Researcher: The target is Lymphocyte antigen 6D-like from Cyprininae, possibly one domain of it: MDLQISLFLLFVLFTAGHSFSCYECVSMTGSCSDQKVKTCPSGFSKCTSLTTVTQVGGINQKIKDCTPDCVNGSMNLGIVGTTSVCCNTDLCNVKDAPGIV

The starting nanobody, numbered sequentially, is: QVQLQESGGGLVQAGESLRLSCAASGGISSTNNMGWFRQAPGKEREFVASIRWKSGKAYAMDFVKGRFTISRDNSKNTLYLQMNSLKPEDTAVYYCAASLTLVPMRPEYAYNYWGQGTQVTVSS

Predicted structure:
């Protein structure tokens, strides 16, 4: 087999695999046990996990998605707290962000 | 409390342009991201574009890339959506939204404050 033909086939295979994926979850009950895989749109090259404690006595929000830009951090507004965790490899956002108050 | 009011919607012909505005009041400095969503009849509300309020760095979905531009004017506390080359498929109610999150987010549930919406109708 010609070396140039083999290199071309390898190049085509690598270029065909340019998708980036994250876990997706939108939960108002605090569970992402049903999180799903999402292929990210162009320009959305990071994954995030977000946890928001928005109510005393029970309901957490948890969101996982693709994002174009992501900063680890926490923000507290009275009895409401939100934490974002970022990563940049396929499906890296399997873990929930920690809840804080 | 942040209050948002959209304006600039209307009826236009395909290929024309519109500019939507969203006036913000009541403490916009506590929000980190603002965005535009749209909802066509019988469809779920969908994310269109967002902007980091302080930096002005913007993000848009592919279905509007090159046609829509999100921007903001800090001195007027106003978010804009410039919509060029409009198509009938762009017909929807457009909503302005603001988020307390540190990360630009697509799910509507990540947005804490919402406007009432403005209708955009694009005829063929």
């Amino acid at each position: 087999m010609d070396l140039q033909i083999s290199l071309f086939l390898l190049f085509v295979l690598f270029t065909a695999g340019h998708s980036f994926s994250c876990y997706e979850c939108v939960s108002m009950t605090g569970s992402c046990s049903d999180q799903k895989v999402k292929t990210c749109p162009s320009g959305f090259s990071k994954c995030t996990s977000l946890t928001t404690v928005t109510q005393v006595g029970g309901i957490n929000q948890k969101i996982k998605d693709c994002t174009p830009d992501c900063v680890n951090g926490s923000m507290n507004l009275g009895i409401v707290g939100t934490t974002s965790v970022c990563c940049n490899t396929d499906l890296c956002n399997v873990k929930d962000a920690p809840g804080i108050v | 409390q942040v209050q948002l009011q959209e304006s600039g919607g209307g009826l236009v012909q395909a290929g024309e342009s519109l500019r939507l505005s969203c006036a913000a009041s009541g403490g916009i400095s506590s929000t980190n991201n603002m965005g535009w969503f749209r909802q066509a009849p019988g469809k779920e509300r969908e994310f269109v574009a967002s902007i980091r309020w302080k930096s002005g760095k913007a993000y848009a979905m592919d279905f509007v890339k090159g046609r829509f531009t999100i921007s903001r004017d800090n001195s007027k506390n106003t978010l804009y959506l410039q919509m060029n080359s409009l198509k009938p498929e762009d017909t929807a109610v457009y909503y302005c939204a603001a988020s307390l999150t540190l990360v630009p987010m697509r799910p509507e549930y990540a947005y804490n404050y919402w406007g009432q919406g403005t209708q955009v109708t694009v005829s063929s």

Modeller: All structures and binding effects here are model predictions, so experiments might show something different.

Researcher: What does the binder's Leu100 to Phe do in CDR3?

Modeller: Predicted affinity is higher, making this the best design so far. Leucine rests against the target's Leu77, while phenylalanine also reaches Thr52, Val80 and Thr82. The broader ring probably covers more of this fairly nonpolar strand surface.

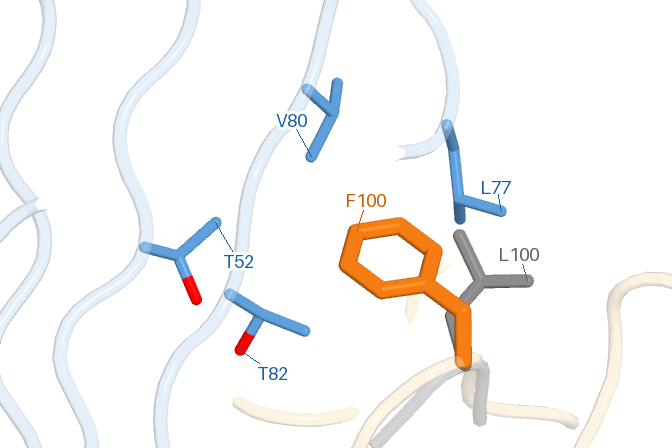
Leu100 to Phe beside Thr52, Leu77, Val80 and Thr82, with the old side chain gray, the new one orange and target residues blue. Dashes in these pictures mark polar contacts in a single prediction; only those that persist from model to model count as bonds in the text.

Researcher: With Phe100 kept, what about Pro104 to Ala in the same loop?

Modeller: It scores far below the best design so far. Proline lies against the target's Pro68 and Asp69, with a backbone hydrogen bond to Thr67. The alanine design has no reliable binding pose, perhaps because a methyl group neither fills the site nor restrains the loop.

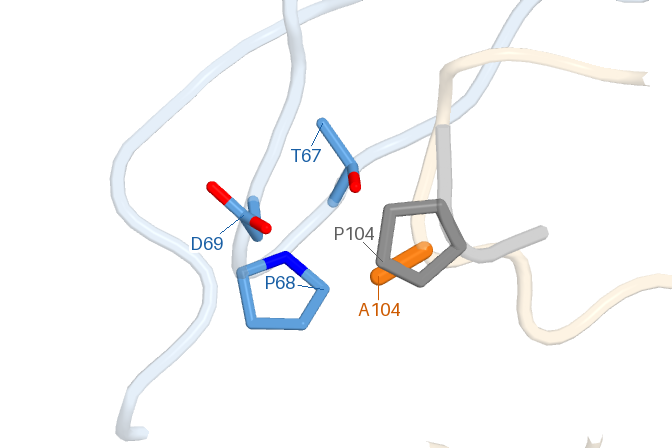
Pro104 to Ala near target Thr67, Pro68 and Asp69.

Researcher: And Arg106 to Trp, also in CDR3?

Modeller: That underperforms badly in silico. Arginine lies along the target's Pro41 and Phe44 and forms a salt bridge with Asp65. Tryptophan is bulky and cannot pair charges, which may be why the binder's placement becomes uncertain.

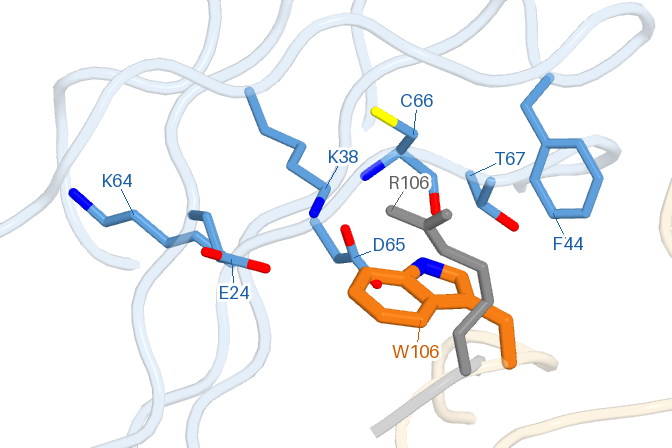
Arg106 to Trp, overlaid on the earlier pose, near target Lys38, Phe44 and Asp65.

Researcher: How does Pro104 to Leu fare?

Modeller: Predicted affinity is much lower. Leucine keeps proline's contacts and adds a backbone hydrogen bond with the target's Asp69. However, the binder's Tyr59 loses its hydrogen bond to Asp69, and framework Met61 leaves the target's Pro41 and Phe44. The longer side chain may displace these neighbours.

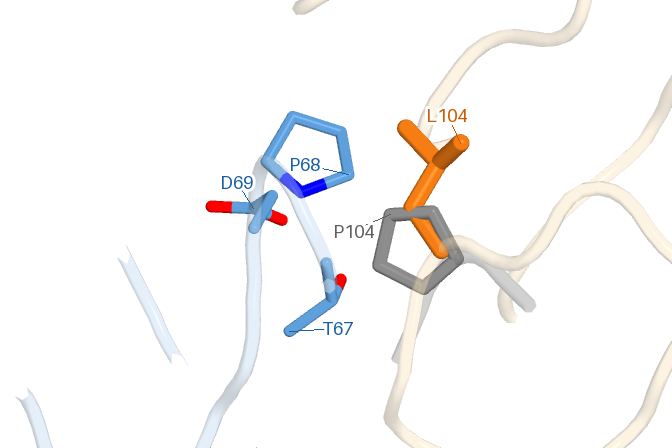
Pro104 to Leu beside target Thr67, Pro68 and Asp69.

Researcher: What happens with Pro107 to Phe in CDR3?

Modeller: It scores below the best design so far. Phenylalanine retains proline's contacts with the target's Val26, Ile63 and Asp65, and reaches Glu24 too. The contacts don't explain the drop, though a large ring may fit poorly beside those acidic groups.

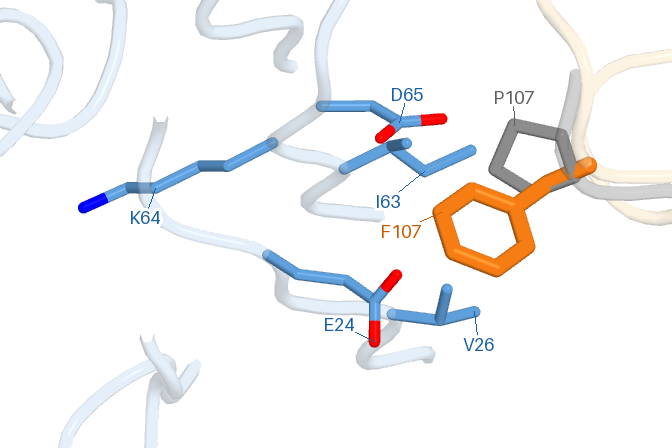
Pro107 to Phe among target Glu24, Val26, Ile63 and Asp65.

Researcher: Suppose CDR3 takes Leu102 to Thr together with Arg106 to Leu?

Modeller: The pair underperforms by a wide margin in silico. Leu102 covers the target's Gly73, Ser74 and Met75, whereas threonine only grazes Ser84. Leu106 touches Asp65 but gives up the salt bridge, Pro41 and Phe44. The binder's Met61 loses those two residues as well. Either mutation could be responsible.

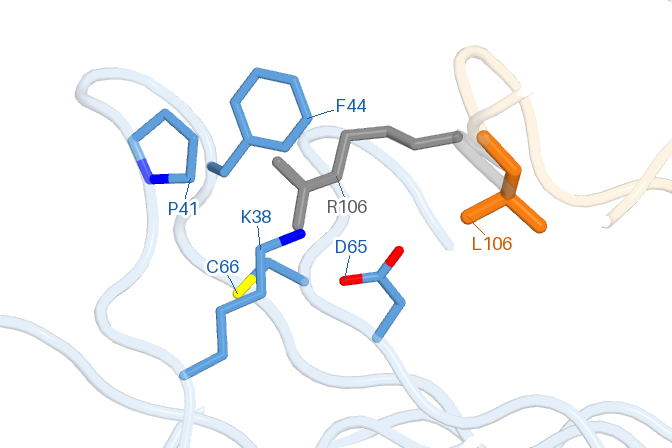
Arg106 to Leu near target Pro41, Phe44 and Asp65.

Researcher: What about Val103 to Ile, in the middle of CDR3?

Modeller: Predicted affinity is far lower. Both side chains sit against the target's Thr48 and Cys70, and the only contact lost is between the binder's Met61 and the target's Phe44. That hardly explains so large a drop, but the site may lack room for another carbon.

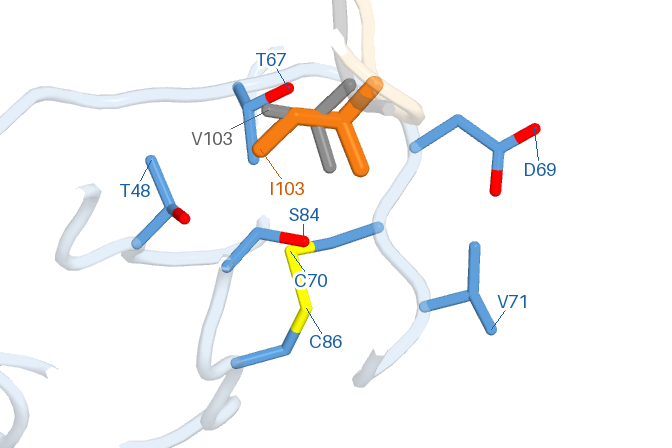
Val103 to Ile near target Thr48, Thr67 and Cys70.

Researcher: And Pro104 to Val?

Modeller: This outperforms the Phe100 design in silico and becomes the best design so far. Valine keeps proline's contacts, and its backbone NH, which proline lacks, allows a hydrogen bond with the target's Asp69. The binder's Leu102 gains packing and a backbone hydrogen bond with Val71, although target Ser74 and Thr52 drop out of contact. Leu104 also bonds to Asp69, so shape probably decides: valine is fuller than alanine, shorter than leucine, and favors an extended backbone.

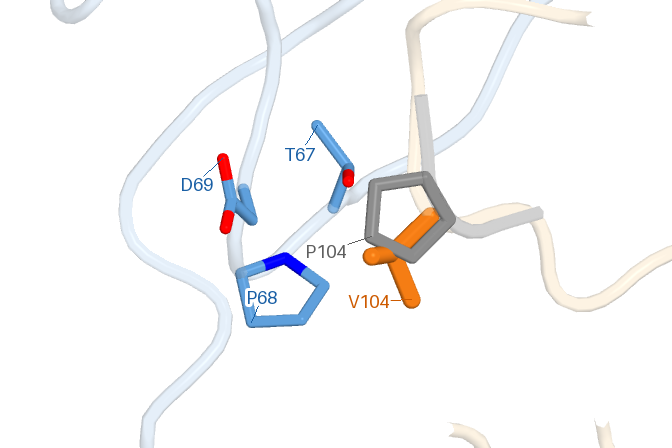
Pro104 to Val beside target Thr67, Pro68 and Asp69.

Researcher: Carrying Val104 forward, what about Tyr59 to Arg in CDR2 with Tyr109 to Ile in CDR3?

Modeller: Together they score far below the best design so far, with no dependable pose. Tyr59 rests on the target's Pro68 and Asp69 and hydrogen-bonds to the latter. Tyr109 lies against Val26 and Met28, with a backbone hydrogen bond to Gln61. This design cannot tell us which replacement matters.

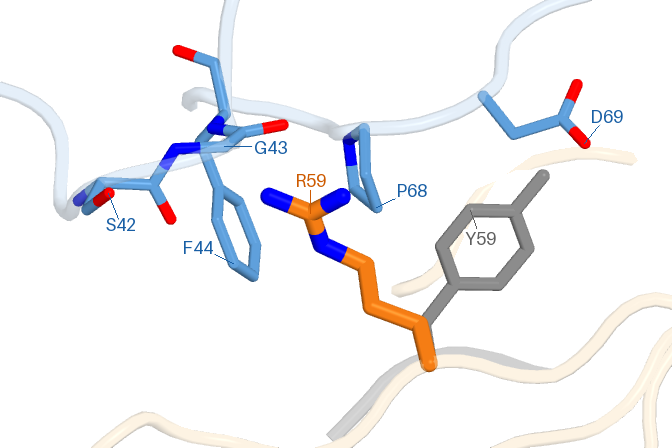
Tyr59 to Arg, overlaid on the earlier pose, near target Phe44, Pro68 and Asp69.

Researcher: What does Tyr59 to Arg do alone?

Modeller: Predicted affinity is again much lower and the pose uncertain, so this mutation suffices for a large loss. Arginine could in principle pair with the target's Asp69, but the binder's Arg52 already does. Tyrosine's flat ring against Pro68, together with its hydrogen bond, seems to suit the spot better.

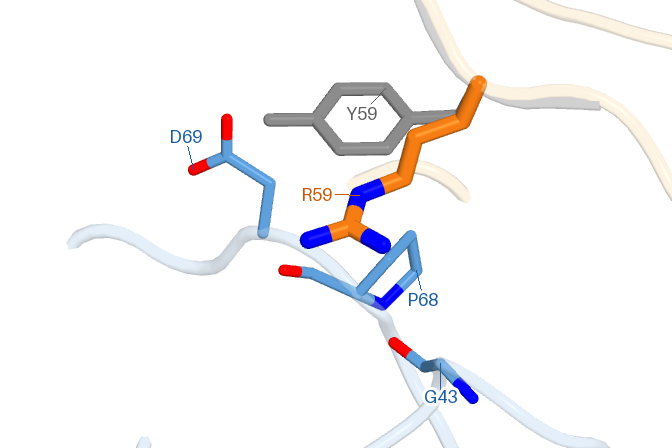
Tyr59 to Arg, overlaid on the earlier pose, near target Gly43, Pro68 and Asp69.

Researcher: How about Leu102 to Thr with Arg106 to Tyr?

Modeller: That design underperforms heavily in silico. Thr102 still touches and hydrogen-bonds to the target's Val71, but leaves Gly73 and Met75. Tyr106 keeps Phe44 while losing Pro41 and the Asp65 salt bridge. The binder's Lys57 gains a salt bridge to the target's Asp69 as Tyr59 loses its hydrogen bond there. Neither mutation can be singled out.

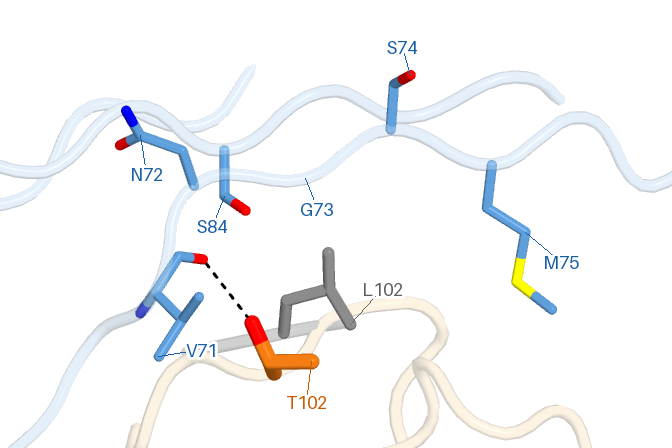
Leu102 to Thr near target Val71, Gly73 and Met75.

Researcher: And Phe100 to Tyr with Arg106 to Phe?

Modeller: Predicted affinity is far lower, and no convincing pose emerges. Tyrosine adds a hydroxyl to the ring that meets the target's Leu77, Val80 and Thr82, while Phe106 cannot form the Asp65 salt bridge. Every design lacking Arg106 fares badly, which points to that loss, but Tyr100's own effect is unknown.

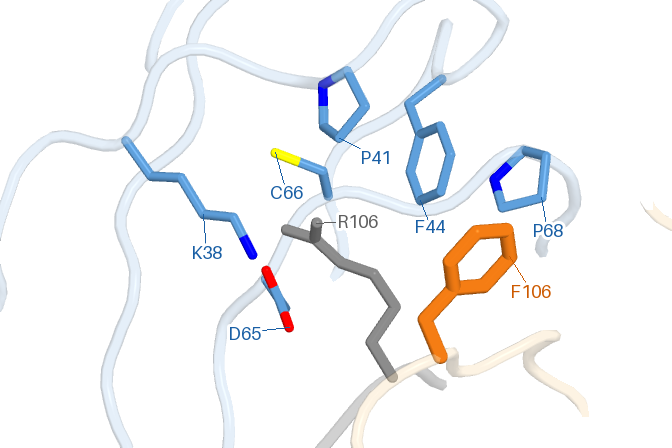
Arg106 to Phe near target Pro41, Phe44 and Asp65.

Researcher: What comes of Thr101 to Leu in CDR3?

Modeller: It scores far below the best design so far. Threonine nestles against the target's Leu50, whereas leucine only brushes Leu50, Thr52 and Thr82. New contacts appear elsewhere, but the binder's Phe100, Leu102 and Met105 lose the target's Val80, Val71 and Thr48, respectively. The larger side chain seems to unseat the loop.

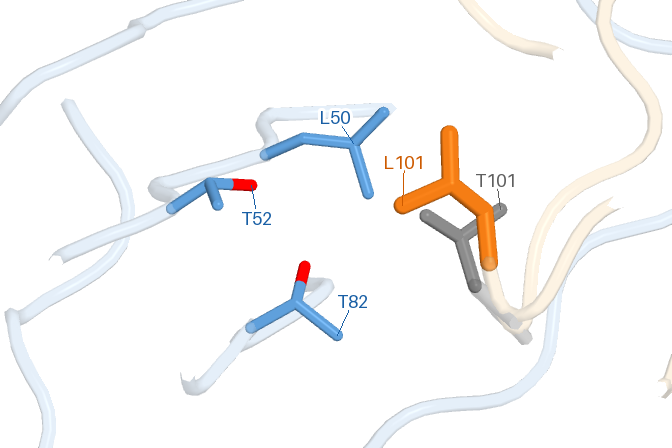
Thr101 to Leu near target Leu50, Thr52 and Thr82.

Researcher: What about Ser99 to Asp with Pro107 to Ser, both in CDR3?

Modeller: Predicted affinity is higher, and this is now the best design so far. Position 99 has no lasting target contact either way. Ser107 only skims the target's Val26, Ile63 and Asp65, where proline sat more closely, while the binder's Arg106 adds packing against Asp65. The loop may settle more comfortably, but the contacts explain little and neither mutation can take the credit alone.

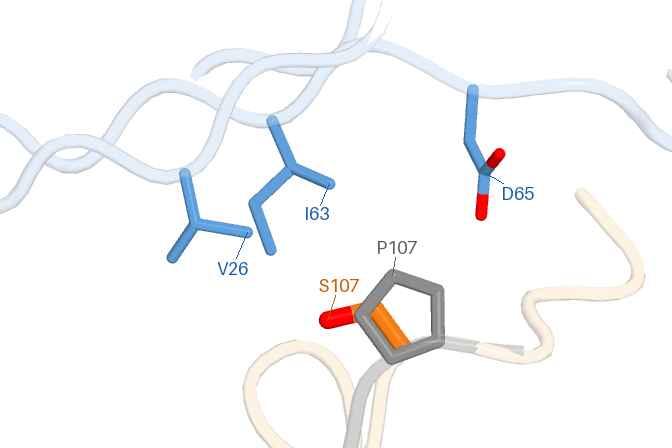
Pro107 to Ser near target Val26, Ile63 and Asp65.

Researcher: With both retained, what does Tyr109 to Arg do?

Modeller: It scores about level with the best design so far, so tyrosine stays. Arginine loses the target's Met28 but keeps Val26 and the hydrogen bond to Gln61. That bond involves backbone, which may explain the tolerance.

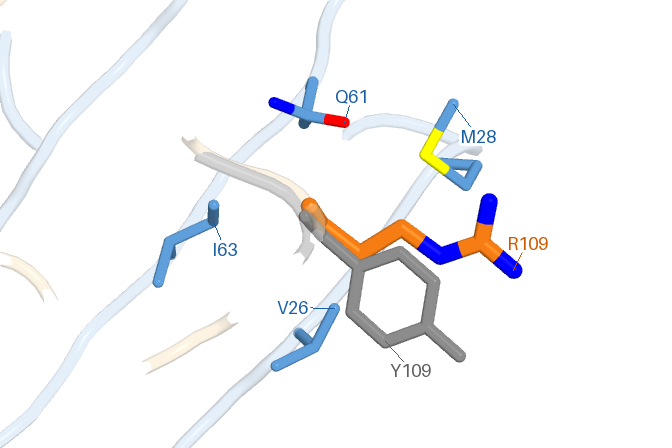
Tyr109 to Arg near target Val26, Met28 and Gln61.

Researcher: And Tyr109 to Met?

Modeller: Predicted affinity is essentially unchanged, and tyrosine again stays. Methionine preserves the contacts with the target's Val26, Met28 and Gln61, suggesting that a long, flexible side chain can stand in for the ring.

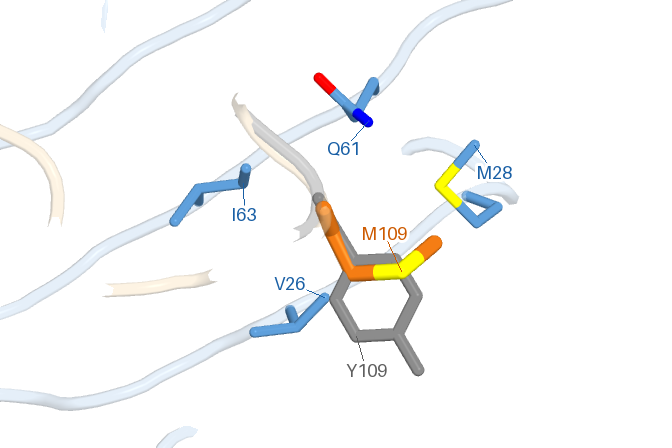
Tyr109 to Met near target Val26, Met28 and Gln61.

Researcher: How does Ala110 to Asp fare in CDR3?

Modeller: It underperforms the best design so far in silico. Both residues make only glancing contact with the target's Leu50 and Ile63, but the binder's Met105 loses its hold on Leu50. A negative charge is probably unwelcome beside these hydrophobic side chains.

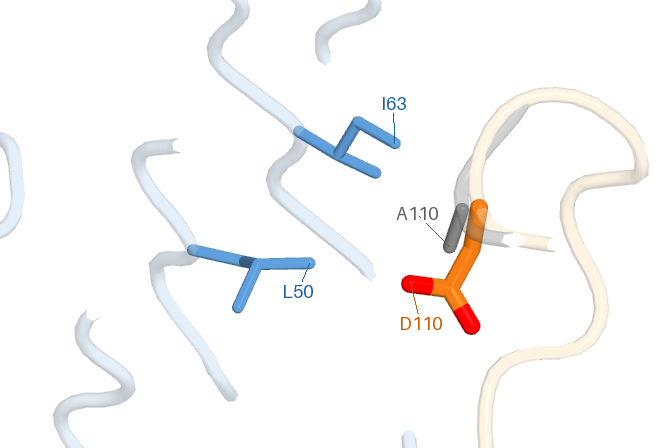
Ala110 to Asp near target Leu50 and Ile63.

Researcher: Which design is best overall?

Modeller: The one combining Ser99 to Asp, Leu100 to Phe, Pro104 to Val and Pro107 to Ser. It scores far above the starting nanobody, with a confidently predicted interface.

Its sequence is: QVQLQESGGGLVQAGESLRLSCAASGGISSTNNMGWFRQAPGKEREFVASIRWKSGKAYAMDFVKGRFTISRDNSKNTLYLQMNSLKPEDTAVYYCAADFTLVVMRSEYAYNYWGQGTQVTVSS

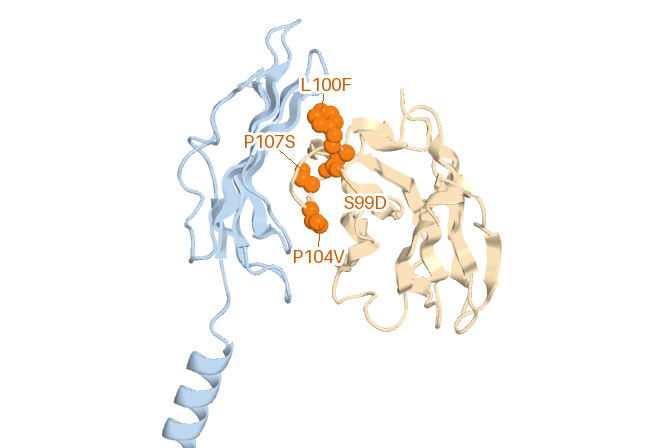
The final complex, with the target pale blue, the binder pale orange and side chains that differ from the start as orange spheres.

Researcher: What does this target want from a binder?

Modeller: The predictions favor a closely fitted CDR3. That means phenylalanine at 100 over the target's Leu77, Val80 and Thr82, compact branched residues at 101, 103 and 104, and backbone hydrogen bonds to the target's Thr67, Asp69 and Val71. The binder's Leu102 and Met105 supply hydrophobic packing, though neither is varied alone.

They also favor arginine at 106 for the target's Asp65, and tyrosine at 59 alongside Arg52 for its Asp69, with the binder's Met61 resting on the target's Pro41 and Phe44. Position 109 accepts tyrosine, arginine or methionine, and Asp99 and Ser107 are favored as a pair.

The changes to avoid are replacing Arg106, arginine at 59, extra bulk at 101, 103 or 107, alanine or leucine at 104, and aspartate at 110.